# Editing a minibinder against a PilT domain protein

Target, a PilT domain protein from Bacillota: MTIADFLKVYKKIGFDTNIFIAVFAQEPIGARVLPIIDAVGNKETHEIWTSVLAFSECSVRPYREANWNALDQVKLMFQMPNLTAYHIDEEIAEEAAKLRAAYNVKMPDALIAATAIVKGADVLLTNDYELSAIREISVVRLDELCQ

Starting binder, 94 residues: MKKKIKLTKEDKKKLKKAYKKAKKLYKTFYPHQDNTEEVYKFVRTFAKLILRKLFGEDIPKEILEYFADEIMEKVLKEVKKELKKKKKKKKKKK

Structure prediction before any mutation:
Amino acid sequence: MTIADFLKVYKKIGFDTNIFIAVFAQEPIGARVLPIIDAVGNKETHEIWTSVLAFSECSVRPYREANWNALDQVKLMFQMPNLTAYHIDEEIAEEAAKLRAAYNVKMPDALIAATAIVKGADVLLTNDYELSAIREISVVRLDELCQ
Amino acid sequence: MKKKIKLTKEDKKKLKKAYKKAKKLYKTFYPHQDNTEEVYKFVRTFAKLILRKLFGEDIPKEILEYFADEIMEKVLKEVKKELKKKKKKKKKKK
Repeated sequence: MTIADFLKVYKKIGFDTNIFIAVFAQEPIGARVLPIIDAVGNKETHEIWTSVLAFSECSVRPYREANWNALDQVKLMFQMPNLTAYHIDEEIAEEAAKLRAAYNVKMPDALIAATAIVKGADVLLTNDYELSAIREISVVRLDELCQ
Repeated sequence: MKKKIKLTKEDKKKLKKAYKKAKKLYKTFYPHQDNTEEVYKFVRTFAKLILRKLFGEDIPKEILEYFADEIMEKVLKEVKKELKKKKKKKKKKK
């Protein structure tokens, strides 16, 4: 699947934490995320939906290392128009429990996937193979996207 | 762009701040990516976010896009200048 085909099919894109990390840590695969961010921020044709948990997880290493430039970049990303970081309410927490019970995914992963499901995202984009087992939402791995 | 926007002293200060942040972000990502066009688009997204924060969420879209283009033009010019200096320095050592 090309990134262009992905963007044609999916409009409200759930982001797992590891997608943000791939960009901020400058992993080679993170380059595949940049056109998606362009579609959200410049073209304004798409949306990123995620959890406040992803903000927390992205911020841990910047705080640990006192890397304020890296923290600034995380904060800027999460302030992007057409990106929504949802709070975890009881409905999302209950869905996460169901996902963990069914698929044995770790609770942080379950909460992020539950957010995408409860809010009605079109797809969950992840770099984690274990999340591909989830059937309640379309799951696409970042390594399945090519340019 | 053909149209020039009249800038106050405060506007110029805001644009300089946005430029500095965008340049730092571009330099962070540029060395690690093969496709510089994608890095440009990425950084431009953040330039617009910074501009909305500094000028207000109600900034007209045409003005926002113009400022973002001006910032990115300056960023690219300065980064190209720095890369030429770096290549010249390596050539002299060999």

The site was mostly helical. On the target, V23, L34, I37, L76, M77 and M80 offered nonpolar surface, with polar residues such as Q26, D38, N42, N69, D72 and Q73 around them. The binder met it with helix 1, helix 2 and the loop between them. Every structure and outcome here is a computed prediction, and none has been tested at the bench.

## Candidate 1: T45L

T45L, in binder helix 2, was predicted to boost binding greatly over the starting design. Threonine had packed against target G41 and M80 and hydrogen-bonded to target N42. Leucine gave up that bond and packed against all three. Elsewhere, binder K41 gained a salt bridge to target D38, while binder R44 lost its hydrogen bond to target N42. A larger nonpolar side chain probably covered this patch better, and leucine also suits a helix better than threonine does. This became the current lead.

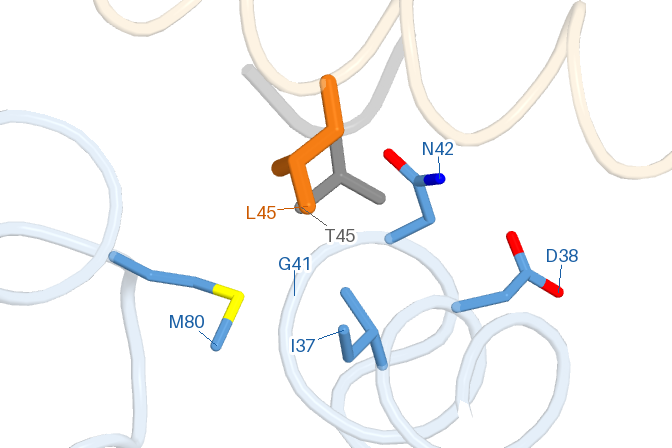
T45L near target I37, D38, G41, N42 and M80, with the old side chain gray, the new one orange and target residues blue. Dashes in these pictures mark polar contacts in a single prediction; some don't hold up in repeat predictions, and the text doesn't count them.

## Candidate 2: E38Q

E38Q left computed binding about level with the current lead. Both side chains at this helix 2 position lay against target L34 and P35, so that packing apparently did not need the charge. The salt bridge from binder K41 to target D38 disappeared. The edit was not kept.

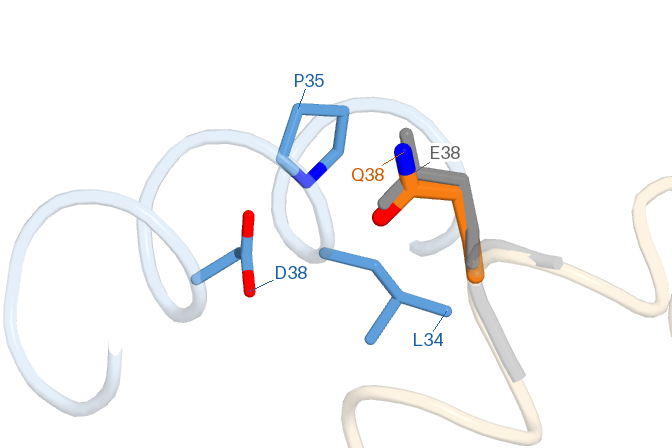
E38Q beside target L34, P35 and D38.

## Candidate 3: E38L and F42G

With E38L and F42G, the design ranked far lower and was discarded. Binder E38 had rested on target L34 and P35, and binder F42 on target V23, L34, I37 and M77. The new complex could not be placed reliably, so there were no new contacts to read. Glycine seemed the likelier cause, since it removes a hydrophobic side chain and destabilizes helices, but it was not tried alone.

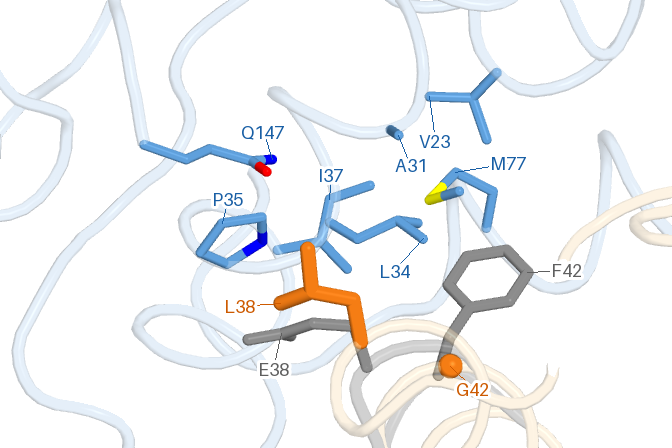
E38L and F42G with target V23, A31, L34, P35, I37 and M77.

## Candidate 4: Q33F, V39A and E57N

Q33F, V39A and E57N together underperformed the current lead in silico. In the binder's loop, F33 kept glutamine's contacts with target A31 and L34 and added G30. Binder A39, in helix 2, grazed target L34, where valine had made no lasting contact. Loop position 57 stayed off the target. These contacts did not explain the decline, and the set was dropped.

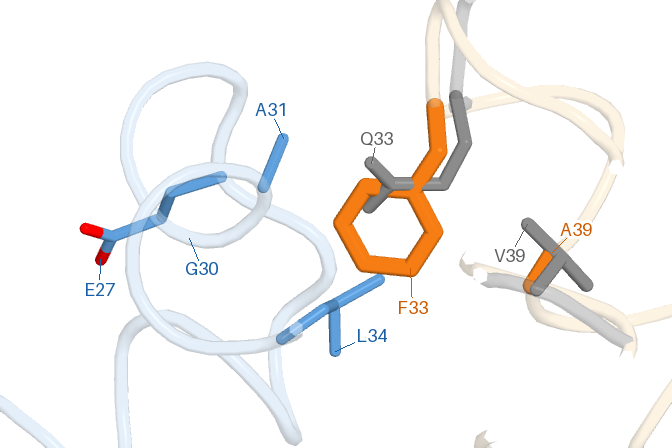
Q33F and V39A near target E27, G30, A31 and L34.

## Candidate 5: Q33I and K48H

Pairing Q33I with K48H made no real difference to the ranking. Isoleucine sat on target A31 and L34, just as glutamine had. In helix 2, lysine had only brushed target N42, and histidine made no consistent contact. The interface changed little, and neither edit was carried forward.

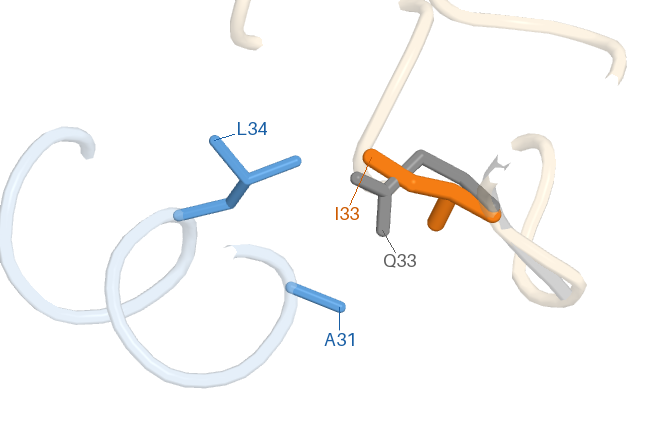
Q33I against target A31 and L34.

## Candidate 6: L25V, E38L and K48Y

Computed binding held roughly steady with L25V, E38L and K48Y. Valine in helix 1 packed against target Q73, which leucine had only skimmed. Binder L38 retained the contacts with target L34 and P35, and binder Y48 had no settled partner. Binder K61 gained a salt bridge to target E44, while binder K41 lost its bridge to target D38. The current lead stayed, but seeing E38L tolerated here strengthened the suspicion against F42G in candidate 3.

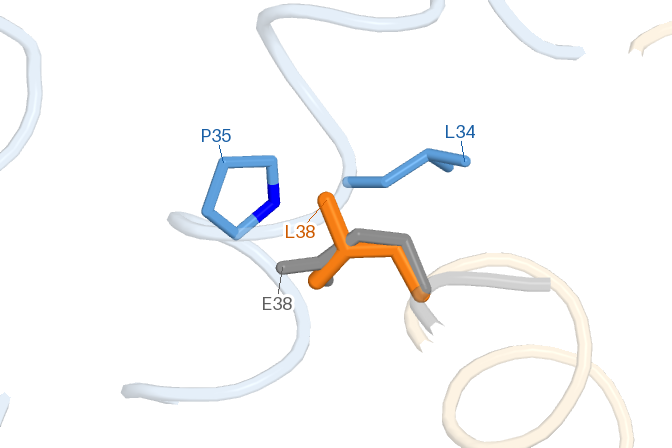
E38L next to target L34 and P35.

## Candidate 7: L49M

L49M, in helix 2, performed about like the current lead in silico. Leucine had packed against target L76 and M80, and the longer methionine reached Q79 and P81 too. Meanwhile, binder F46 lost contact with target Q73, and binder K53 lost a salt bridge to target D72. Gains and losses may have cancelled, and the edit was set aside.

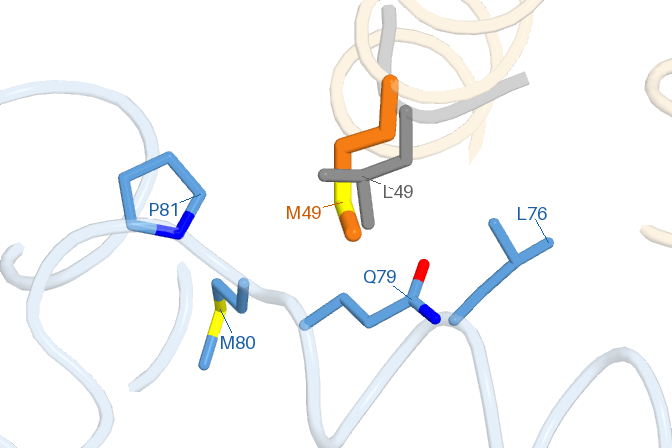
L49M among target L76, Q79, M80 and P81.

## Candidate 8: F42L, L49I and R52K

F42L, L49I and R52K, all in helix 2, outperformed the current lead in silico. Binder L42 only lightly touched target L34 and I37, giving up phenylalanine's contacts with V23 and M77. Binder I49 added target Q79 to L76 and M80, and K52 lost arginine's faint contact with target P81. In helix 1, binder F29 now also reached target Q73.

A smaller residue at 42 may have let the helices settle differently, but no single edit could be credited. All three joined T45L in the current lead.

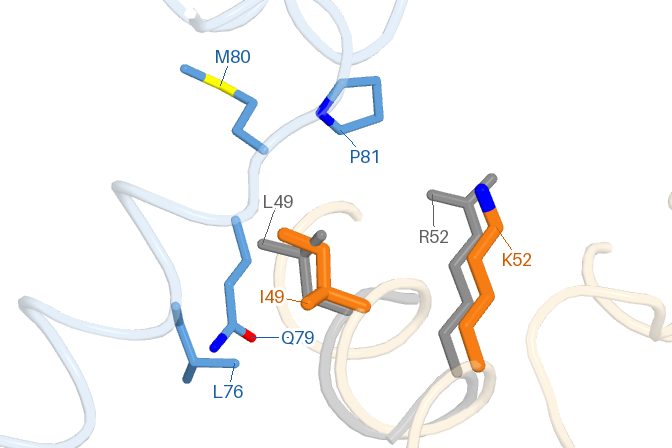
L49I and R52K with target L76, Q79, M80 and P81.

## Candidate 9: F29R, I49M and I50L

Computed binding fell sharply with F29R, I49M and I50L. Binder F29 had packed against target V23, Q26 and Q73, whereas arginine hydrogen-bonded to Q73 and the backbone of V23. Binder M49 added target P81, and position 50 stayed on target L76. Since methionine at 49 had been tolerated earlier, trading an aromatic ring for a charge that is costly to bury was a plausible cause, though an unproven one. None of the edits was kept.

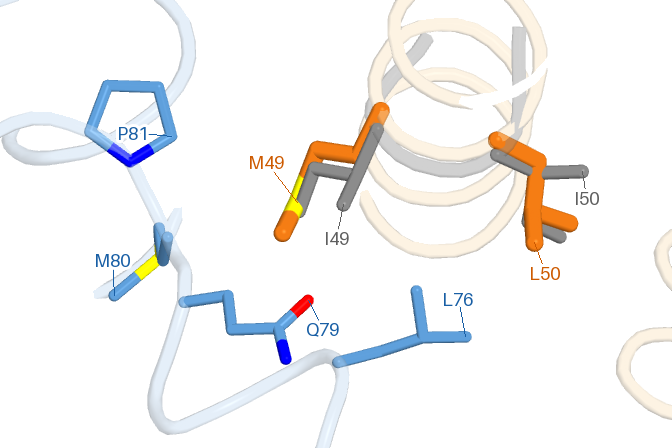
I49M and I50L facing target L76, Q79, M80 and P81.

## Candidate 10: Q33L and L45A

Q33L with L45A was predicted to diminish binding. Binder L33 touched target Q26 in place of A31 and L34. Alanine at 45 lost leucine's packing on target G41, N42 and M80, leaving a backbone hydrogen bond to N42. The salt bridge from binder K41 to target D38 also broke. The result fitted a need for nonpolar bulk at 45, although the loop edit may have contributed. The pair was dropped.

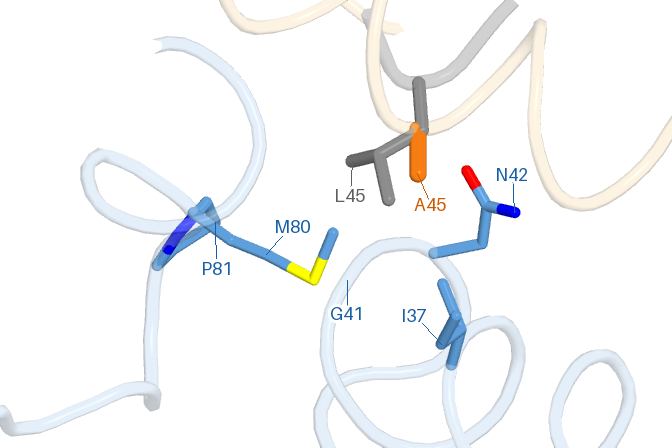
L45A near target I37, G41, N42, M80 and P81.

## Candidate 11: L45M

L45M ranked about even with the current lead. Methionine preserved the packing on target G41, N42 and M80 and extended to I37, while binder I49 lost touch with target M80. Either sizeable aliphatic side chain seemed able to cover this patch. Leucine stayed.

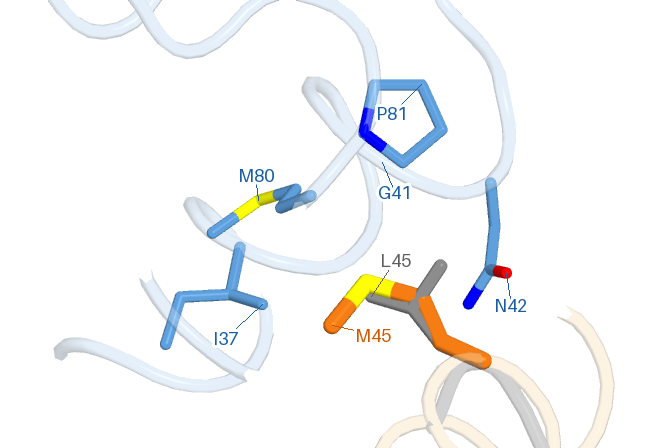
L45M alongside target I37, G41, N42, M80 and P81.

## Candidate 12: L42F and K53Y

The combination of L42F and K53Y underperformed badly in silico and was not kept. Phenylalanine restored the broad packing on target V23, L34, I37 and M77 that leucine lacked, but binder F29 lost target Q73. In helix 2, binder K53 had hydrogen-bonded to target Q79, and tyrosine found no stable partner. Earlier leads had carried F42, so the lost lysine or a poor fit of F42 in this new background could each have been responsible.

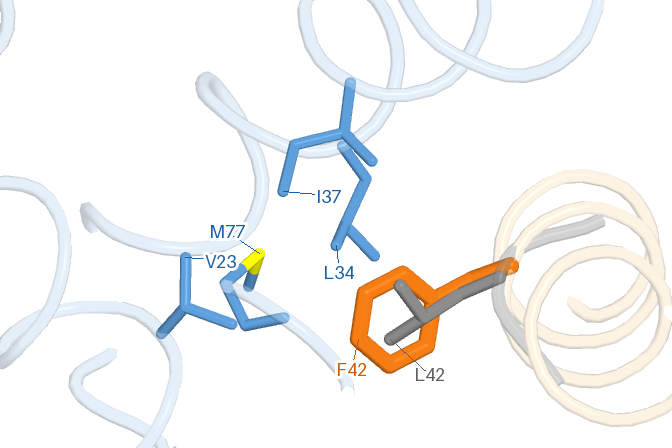
L42F with target V23, L34, I37 and M77.

## Candidate 13: Q33F and E38Q

Computed binding went up with Q33F and E38Q. Glutamine at 33 had touched target A31 and L34, while phenylalanine spread across Q26 and G30 as well. Binder Q38 remained on target L34 and P35. A flat ring plausibly suited the surface left open by the target's small glycine and alanine, and removing a negative charge near target D38 may have helped.

On an earlier lead, however, E38Q had been neutral and Q33F had belonged to a lower-ranked set, so the credit went to the pair in this background. Both entered the current lead.

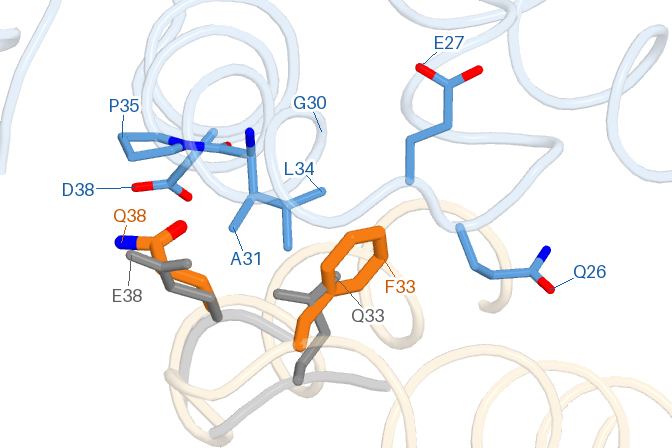
Q33F and E38Q beside target Q26, E27, G30, A31, L34, P35 and D38.

## Candidate 14: K88I

K88I left predicted binding essentially unchanged. Neither lysine nor isoleucine at this helix 3 position made sustained contact with the target, which probably explained the result. The edit was not retained.

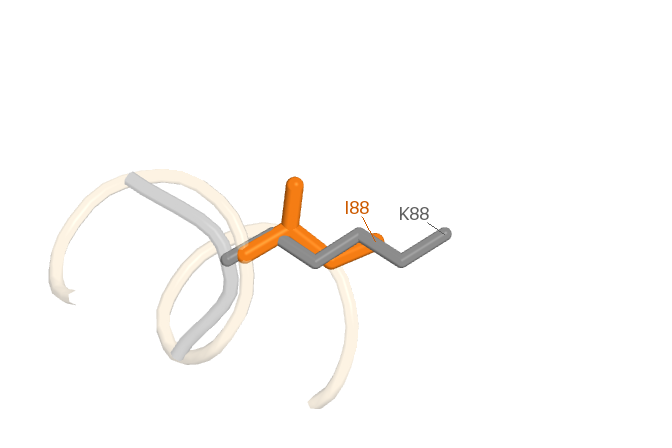
K88I, with no target residue close enough to draw.

## Candidate 15: L25I and P31L

With L25I and P31L, both in helix 1, the ranking hardly moved. Isoleucine packed against target Q73 as leucine had, and position 31 stayed clear of the target. Binder T28 gained hydrogen bonds to target N69 and Q73, while binder K24 lost its bond to N69. Neither edit was kept.

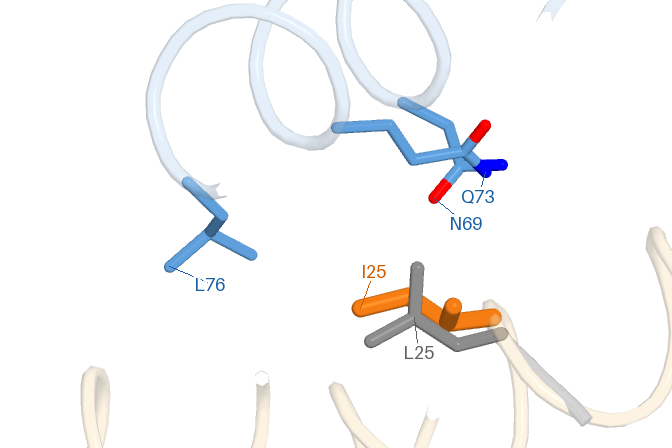
L25I near target N69, Q73 and L76.

## The overall best and what this target wants

Candidate 13 was the overall best, carrying Q33F, E38Q, F42L, T45L, L49I and R52K. It ranked far higher than the start, with a confidently predicted interface.

Final binder: MKKKIKLTKEDKKKLKKAYKKAKKLYKTFYPHFDNTEQVYKLVRLFAKIILKKLFGEDIPKEILEYFADEIMEKVLKEVKKELKKKKKKKKKKK

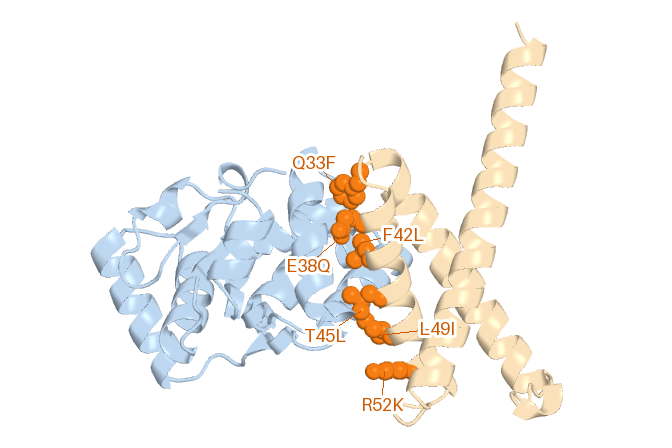
The whole final complex, with the target pale blue, the binder pale orange and side chains that differ from the start as orange spheres.

The predictions favored a nonpolar face on binder helix 2. The clearest evidence was at 45, where leucine or methionine covered target G41, N42 and M80. Binder L42 rested on target I37, while F46, I49 and I50 gathered around target L76. Aromatic rings at binder 29 and 33 extended the interface over target V23, Q26, G30, A31 and L34, though neither position was edited alone.

At the edges, binder K21 and K41 formed salt bridges with target D72 and D38, and binder K24 hydrogen-bonded to target N69, but these lysines were never varied. Binder positions 25, 38 and 48 tolerated the alternatives tried, with glutamine at 38 in the best design.

The predictions argued against a small residue at binder 45 and, less surely because other edits came along, against glycine at 42, arginine at 29 and tyrosine at 53. Touching more of the target was not enough in itself: the extra reach of methionine at 45 or 49 brought no computed gain.